Designing a minibinder against a basic edge strand of Vibrio DNA polymerase IV

The binder covers an exposed strand of the target, R7 to F16, with its flanks: the loop residues R5 and E6, the helix residues E37 and R41, and neighboring strands that present K55, K57 and R95. Most of this surface is positively charged, with small residues (S9, G11) and the short V12 and T15 between the charges. The target is DNA polymerase IV from Vibrio, possibly a single domain of it, an enzyme known for copying past damaged DNA. The structures and the binding effects described here were all computed, not measured.

Target sequence: MQVERERKSVGVERTFSKNISSFDECWQVIQDKLYPELKQRLAKTGREITKQGIKVKFADFQTTTIECGSKQLEQVAFHSLLEQVLTRQQGREIRLLGLNVMLQSEAVAKQLSLLDNTTSS

The binder is a 90-residue minibinder. Its strand 4 (E36 to E44) runs alongside the target's exposed strand and bonds to it backbone to backbone. Its helix 1 sets F54 against T15 and R95, D61 by K57, and E65 by K55.

Starting design: MKIELEKYYDPYSMEAEFTFENNRAEGYFKVDGEDEHSIYLEVESEDTDEAFDFLKDSLKDFLKEYKFSKDEKKEFKKFIKEFKKLYKKA

The predicted pose of the binder on its target:
Amino acid sequence: MQVERERKSVGVERTFSKNISSFDECWQVIQDKLYPELKQRLAKTGREITKQGIKVKFADFQTTTIECGSKQLEQVAFHSLLEQVLTRQQGREIRLLGLNVMLQSEAVAKQLSLLDNTTSS
Amino acid sequence: MKIELEKYYDPYSMEAEFTFENNRAEGYFKVDGEDEHSIYLEVESEDTDEAFDFLKDSLKDFLKEYKFSKDEKKEFKKFIKEFKKLYKKA
Repeated sequence: MQVERERKSVGVERTFSKNISSFDECWQVIQDKLYPELKQRLAKTGREITKQGIKVKFADFQTTTIECGSKQLEQVAFHSLLEQVLTRQQGREIRLLGLNVMLQSEAVAKQLSLLDNTTSS
Repeated sequence: MKIELEKYYDPYSMEAEFTFENNRAEGYFKVDGEDEHSIYLEVESEDTDEAFDFLKDSLKDFLKEYKFSKDEKKEFKKFIKEFKKLYKKA
């Protein structure tokens, strides 16, 4: 319906009734719950992404985030990001885990396509 | 229990739809402002009041994660106050 509306980000989060703490616990939640939900919601947008990110909230309610550039949604990228973000854990339990993507706008994608055609011979 | 709240401040809008049941809150928050952001949240806790508090904290974190204008921040504060009133009445 709306042609001019653009989504800039899509996220999914879970807050746990019982805190989790290990890499394996976090990875299980990502594989079983967060990644499938994110993938489904991204697919409904029909858009490509520019970044993937993880959000962690620790038991002391401090929040940290990490991200990487990405042209398409990949589960393995979240595995690497999880390894990196958990170096900030400092022995704390985790109460919230979230995933997000940043979307490439359709106007920007069209402009980039035109530039690629112009510069490639 | 289901809480729906939509707030329009032309040309922007904020909307939330959350279900509170069995020590759990689940739903969506969407801001259609200068940028467009959406998030799906699932909150589990020991009781429904705690789930609401955690949900409120998550929405405040969401505001901090993205750059919102002064007007959007002002409307967000009103939105949260109204959302809390709806929760207390339910």

1. The first step makes one substitution, S38E, in the middle of strand 4. S38 touches the target only through its backbone, which hydrogen-bonds with S9 and G11. The new design is more likely to bind, by the model, and becomes the best design so far. E38 keeps both backbone bonds and adds a salt bridge with the target's R41, so a negative charge facing a positive one is the likely reason.

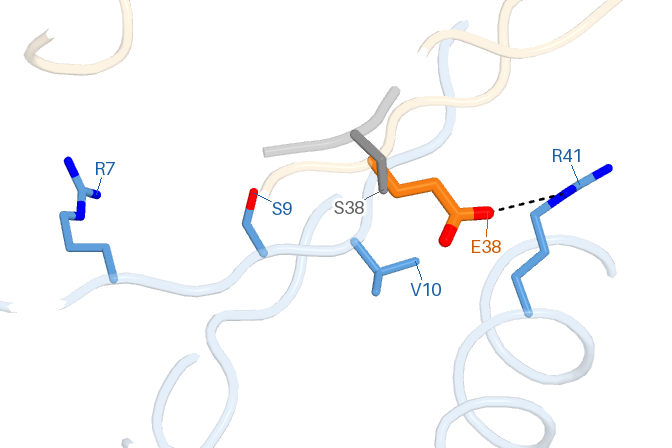
S38E, with the old side chain in gray, the new one in orange and the target's R7, S9, V10 and R41 in blue. Throughout, dashed lines are the polar contacts of just the one model drawn; the text goes by what most predictions agree on, which may be fewer bonds.

2. Next come E36F, E38R and Y66Q. E36 pairs with K8 and bonds through its backbone with R7 and S9, though it also lies near the like-charged E106 of the target. E38 holds R41, and Y66, in a loop, packs against S9. Predicted affinity falls sharply, and the substitutions are dropped. The binder shifts, F36 and R38 make only light contact, and Q66 makes none that lasts. Removing two acids from a basic surface, and putting an arginine there, probably hurts.

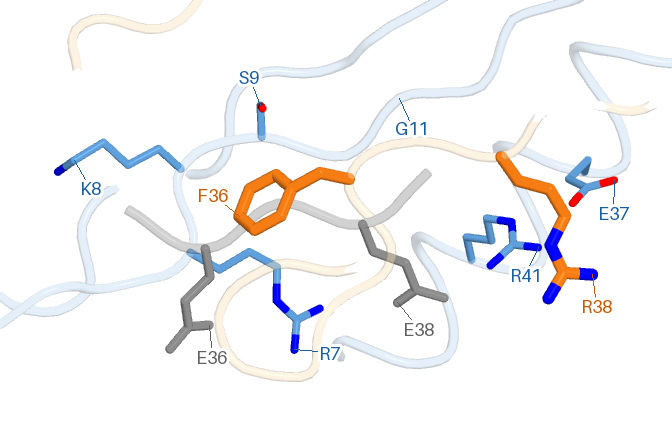
E36F and E38R, with the old binder laid onto the new pose and the target's R7, K8, S9, G11, E37 and R41.

3. This step combines E38S, S58E and D61E. E38 still bridges to R41; S58, on helix 1, grazes E13, T15 and L96; D61 forms salt bridges with K55 and K57. The trio is predicted to impair binding severely, so the best design so far stands. E58 gains a salt bridge with R95, but S38 offers R41 only a hydrogen bond and E61 merely brushes K57. The binder also moves along the target strand. Weaker charge pairing may contribute, but the shares cannot be separated.

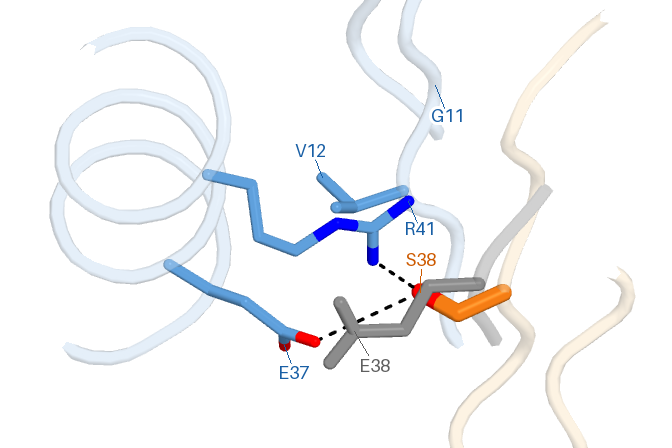
E38S, with the old binder laid onto the new pose and the target's G11, V12, E37 and R41.

4. V43F and E44V change the end of strand 4, and K67Q changes a loop residue with no lasting contact. V43 packs against T15; E44 pairs with R14, bonds through its backbone with T15 and rests on S17. This version comes out far behind in the prediction and is set aside. The model no longer settles on a dependable arrangement, so no new contacts can be read. A bulkier ring at 43 and a lost charge at 44 are both plausible causes.

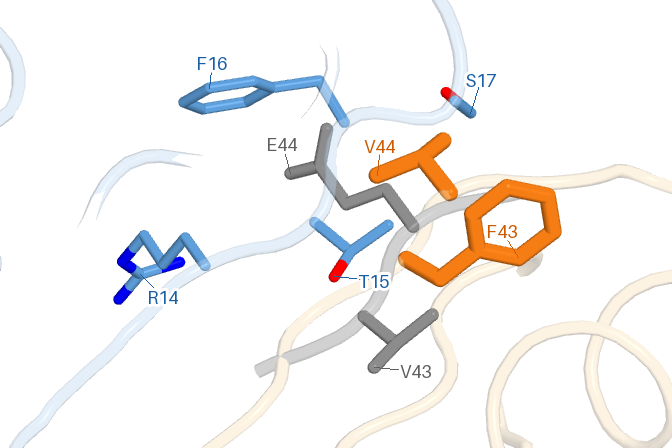
V43F and E44V, with the target's R14, T15, F16 and S17.

5. E34K, D35N and E44M are tried together. E34, in a loop, lightly touches the target's E4; D35 packs on R7 and its side chain hydrogen-bonds to that residue's backbone; E44 has the contacts just described. The result is less likely to bind, by the model, and is not kept. K34 finds no lasting partner, N35 leans on K8 instead, and M44 keeps its backbone bonds and its place on S17 but loses R14. Less negative charge beside a basic strand is the probable reason.

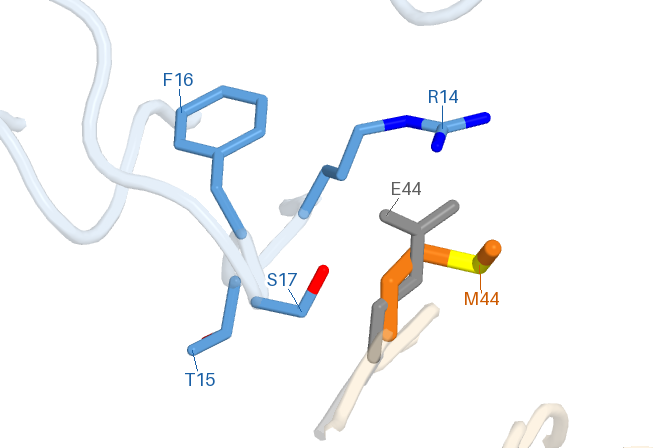
E44M, with the target's R14, T15, F16 and S17.

6. H37W and V43Y enlarge two strand 4 residues, while F54T shrinks one on helix 1. H37 hydrogen-bonds to S9, V43 packs on T15, and F54 lies against T15 and R95. Predicted affinity is much lower, and the earlier design is retained. Again the model gives no dependable arrangement to interpret. The larger rings may fit poorly on the strand, but nothing here isolates them from the loss of F54.

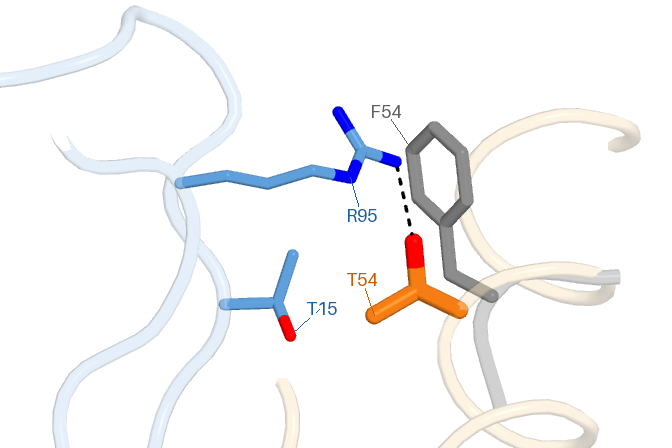
F54T, with the target's T15 and R95.

7. Y40H, L41I and F54E follow. Y40 packs on V12, E37 and R41 and bonds through its backbone with G11 and E13; L41 packs on E13; F54 covers T15 and R95. Together they are predicted to improve binding, and this becomes the best design so far. H40 keeps the backbone bonds and the packing on V12 and R41, and adds a hydrogen bond to R41. I41 stays on E13, and E54 forms a salt bridge with R95. Salt bridges from E38 to R41, E44 to R14 and D61 to K55 disappear, so the gain is not simply more charge pairs. The new pairing with R95 is one plausible contributor.

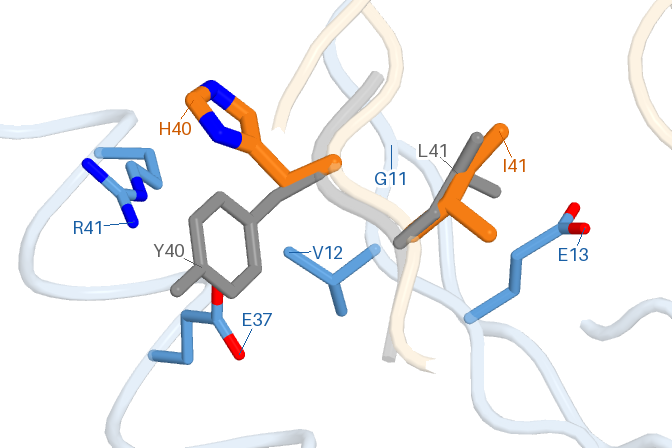
Y40H and L41I, with the target's G11, V12, E13, E37 and R41.

8. S58N stands alone. S58 hydrogen-bonds to the target's E13. Predicted affinity is essentially unchanged, and S58 stays. N58 bonds to T15 and K57 instead, so one set of polar contacts probably makes up for the other.

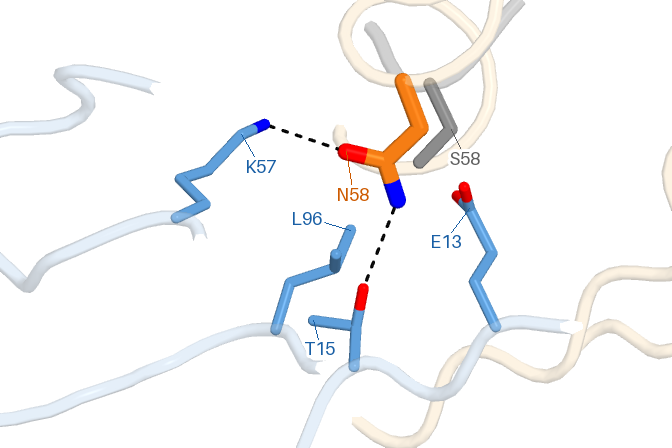
S58N, with the target's E13, T15, K57 and L96.

9. E34Y, D35S and E36I replace three neighboring acids. E34 brushes R5 and E6. D35 packs on R7, pairs with its charge and hydrogen-bonds to its backbone. E36 packs on R5 and K8, forms a salt bridge with R47 and bonds through its backbone with R7 and S9. The variant comes out behind in the prediction and goes no further. I36 keeps the backbone bonds and packs on E6 and K8, but S35 only skims R7 and Y34 only skims E6. The missing charge pairs with R7 and R47 are the likeliest cause.

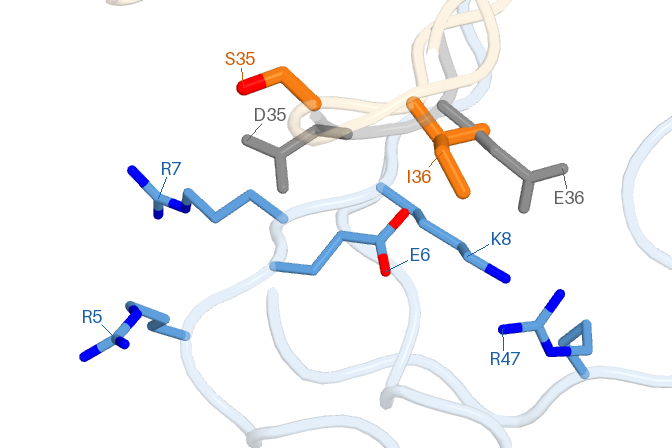
D35S and E36I, with the target's R5, E6, R7, K8 and R47.

10. This step joins E38F, E44K and E65K. E38 and E44 hold the strand through backbone bonds, E44 also packing on S17, while E65 on helix 1 forms a salt bridge with K55. The design is far less likely to bind, by the model, and is discarded. The binder shifts, F38 packs on R7 without the old backbone bonds, K44 just reaches S17, and K65 has no stable contact. Two lysines facing a basic surface probably cause repulsion.

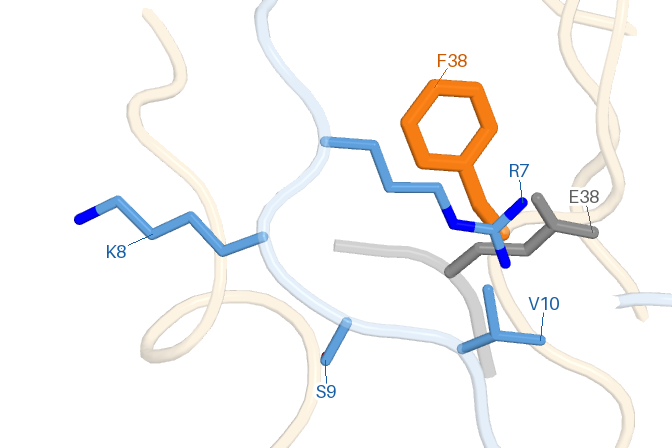
E38F, with the target's R7, K8, S9 and V10.

11. E36D, E38P and I41K all fall within strand 4. E36 reaches R5, K8 and R47, E38 bonds through its backbone with S9 and G11, and I41 packs on E13. Predicted affinity drops steeply, leaving the best design so far as it was. No trustworthy arrangement remains to examine. Proline suits a strand poorly, which is a likely part of the problem, though the other two substitutions are not cleared.

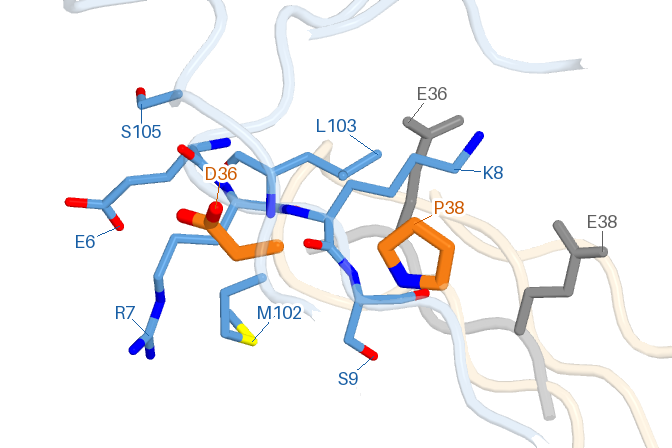
E36D and E38P, with the variant laid onto the earlier design's pose and the target's E6, R7, K8, S9, M102, L103 and S105.

12. I39L, S45A and K56I come next. I39 packs on G11, V12 and E13; S45, in a loop, grazes S17; K56, on helix 1, has no lasting contact. The set comes out ahead in the prediction and is carried forward as the best design so far. L39 still covers G11 and E13 but leaves V12, A45 touches S17 as lightly as before, and I56 stays free of the target. E36 now packs on E6 as well. These contacts do not explain the gain.

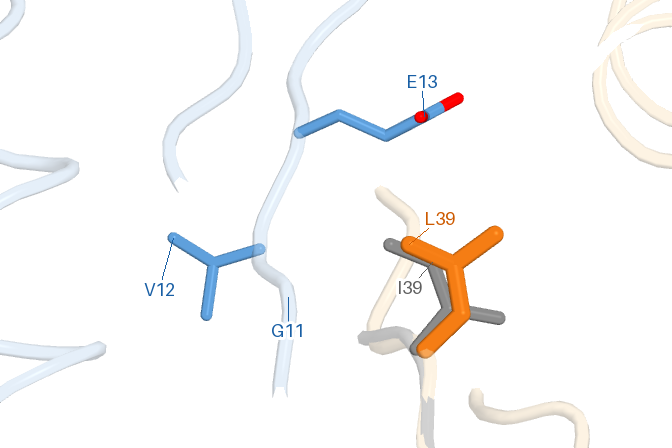
I39L, with the target's G11, V12 and E13.

13. E4K, E46N and E65D are made together. The binder's own E4 and its loop residue E46 have no steady contact; E65 packs on K55 and forms a salt bridge with it. Predicted affinity barely moves, and the substitutions are not adopted. K4 and N46 remain without contacts, while D65 keeps both the packing and the salt bridge, probably because the acid is preserved.

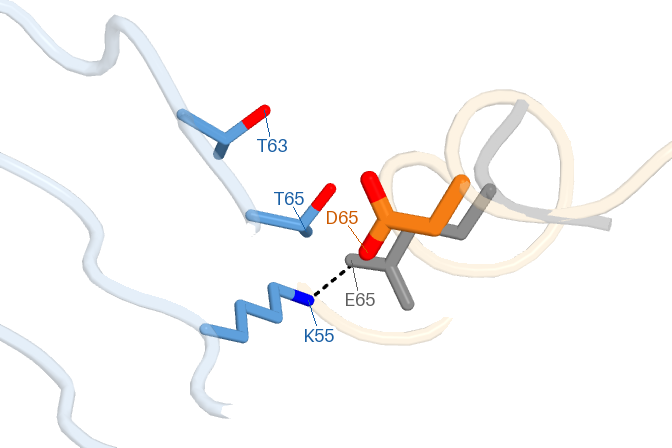
E65D, with the target's K55, T63 and T65.

14. D35Q, E36H and E38L remove three acids. D35 packs on R7 and hydrogen-bonds to its backbone; E36 packs on E6 and K8, despite sharing E6's charge; E38 forms a salt bridge with K8. The change is predicted to impair binding badly and is rejected. Yet Q35 still packs on R7, H36 keeps its packing, and the backbone bonds of 36 and 38 all survive. What goes is the negative charge, the probable reason for the fall.

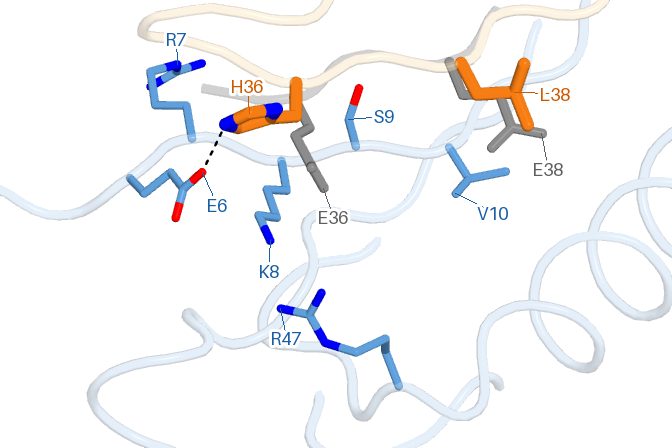
E36H and E38L, with the target's E6, R7, K8, S9, V10 and R47.

15. E34W, H40S and S58L are next. E34 skims R5 and E6, H40 packs on V12 and R41, and S58 hydrogen-bonds to E13. By the model this version is much less likely to bind, and it is abandoned. W34 gains packing on E4, R5 and E6, and L58 packs on T15, but the strand slips: S40 now bonds through its backbone with E13 and T15 and sits on R14. Serine is probably too small to replace histidine's packing, though its share is uncertain.

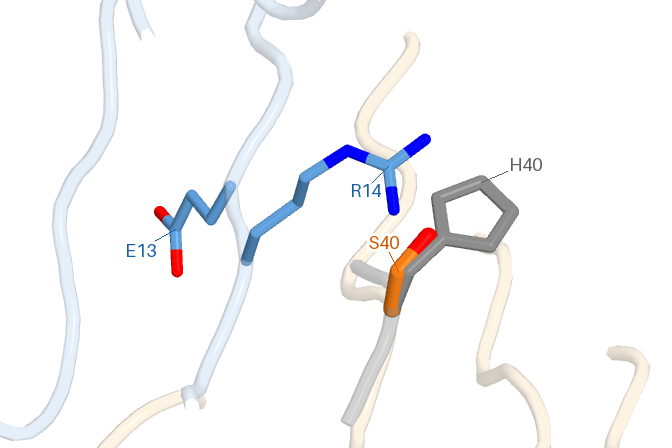
H40S, with the old binder laid onto the new pose and the target's E13 and R14.

16. E46N is now tested by itself. E46 has no steady contact with the target. The prediction hardly changes, and E46 is kept. N46 only grazes S17, which fits a position at the margin of the interface.

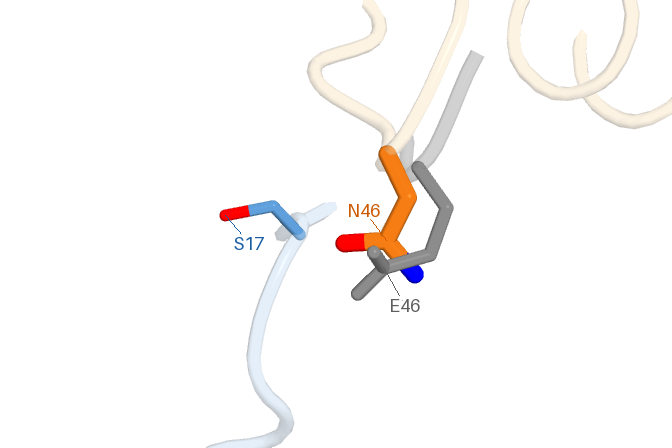
E46N, with the target's S17.

The overall best is the design from step 12, which is much more likely to bind than the starting design, by the model. It carries S38E, Y40H, L41I, F54E, I39L, S45A and K56I.

Final design: MKIELEKYYDPYSMEAEFTFENNRAEGYFKVDGEDEHELHIEVEAEDTDEAFDELIDSLKDFLKEYKFSKDEKKEFKKFIKEFKKLYKKA

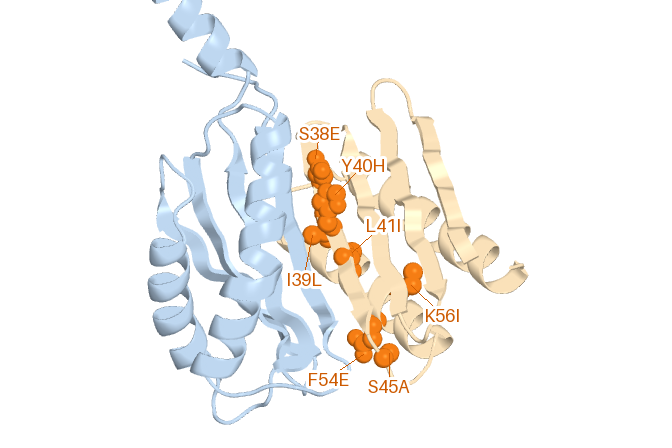
The whole final complex, target pale blue and binder pale orange, with the side chains that differ from the start as orange spheres.

For this target, the predictions favor a binder strand that bonds along R7 to S17 and carries acids toward the surrounding arginines and lysines. Position 38 is the clearest case: glutamate helps when introduced alone, and every later replacement there belongs to a losing set. D35, E36 and E44 also look worth keeping, since each set that changes them loses, but none was tested alone. On helix 1, an acid at 65 suits K55: aspartate is tolerated there, while lysine appears in a failing set. E54 opposite R95 arrives with a gain it shares with Y40H and L41I.

Between the charges, the strand seems to want side chains of moderate size: histidine at 40 over V12 and R41, isoleucine at 41 by E13, and valine at 43 on T15. Serine at 40, lysine at 41 and aromatic rings at 43 all occur in sets that fail, so they are poor first choices rather than proven faults. Positions 46 and 58 accept asparagine with little predicted effect. Above all, the predictions advise against adding positive charge along this basic strand, placing proline within the pairing strand, or relying on backbone bonds alone once the acids are gone.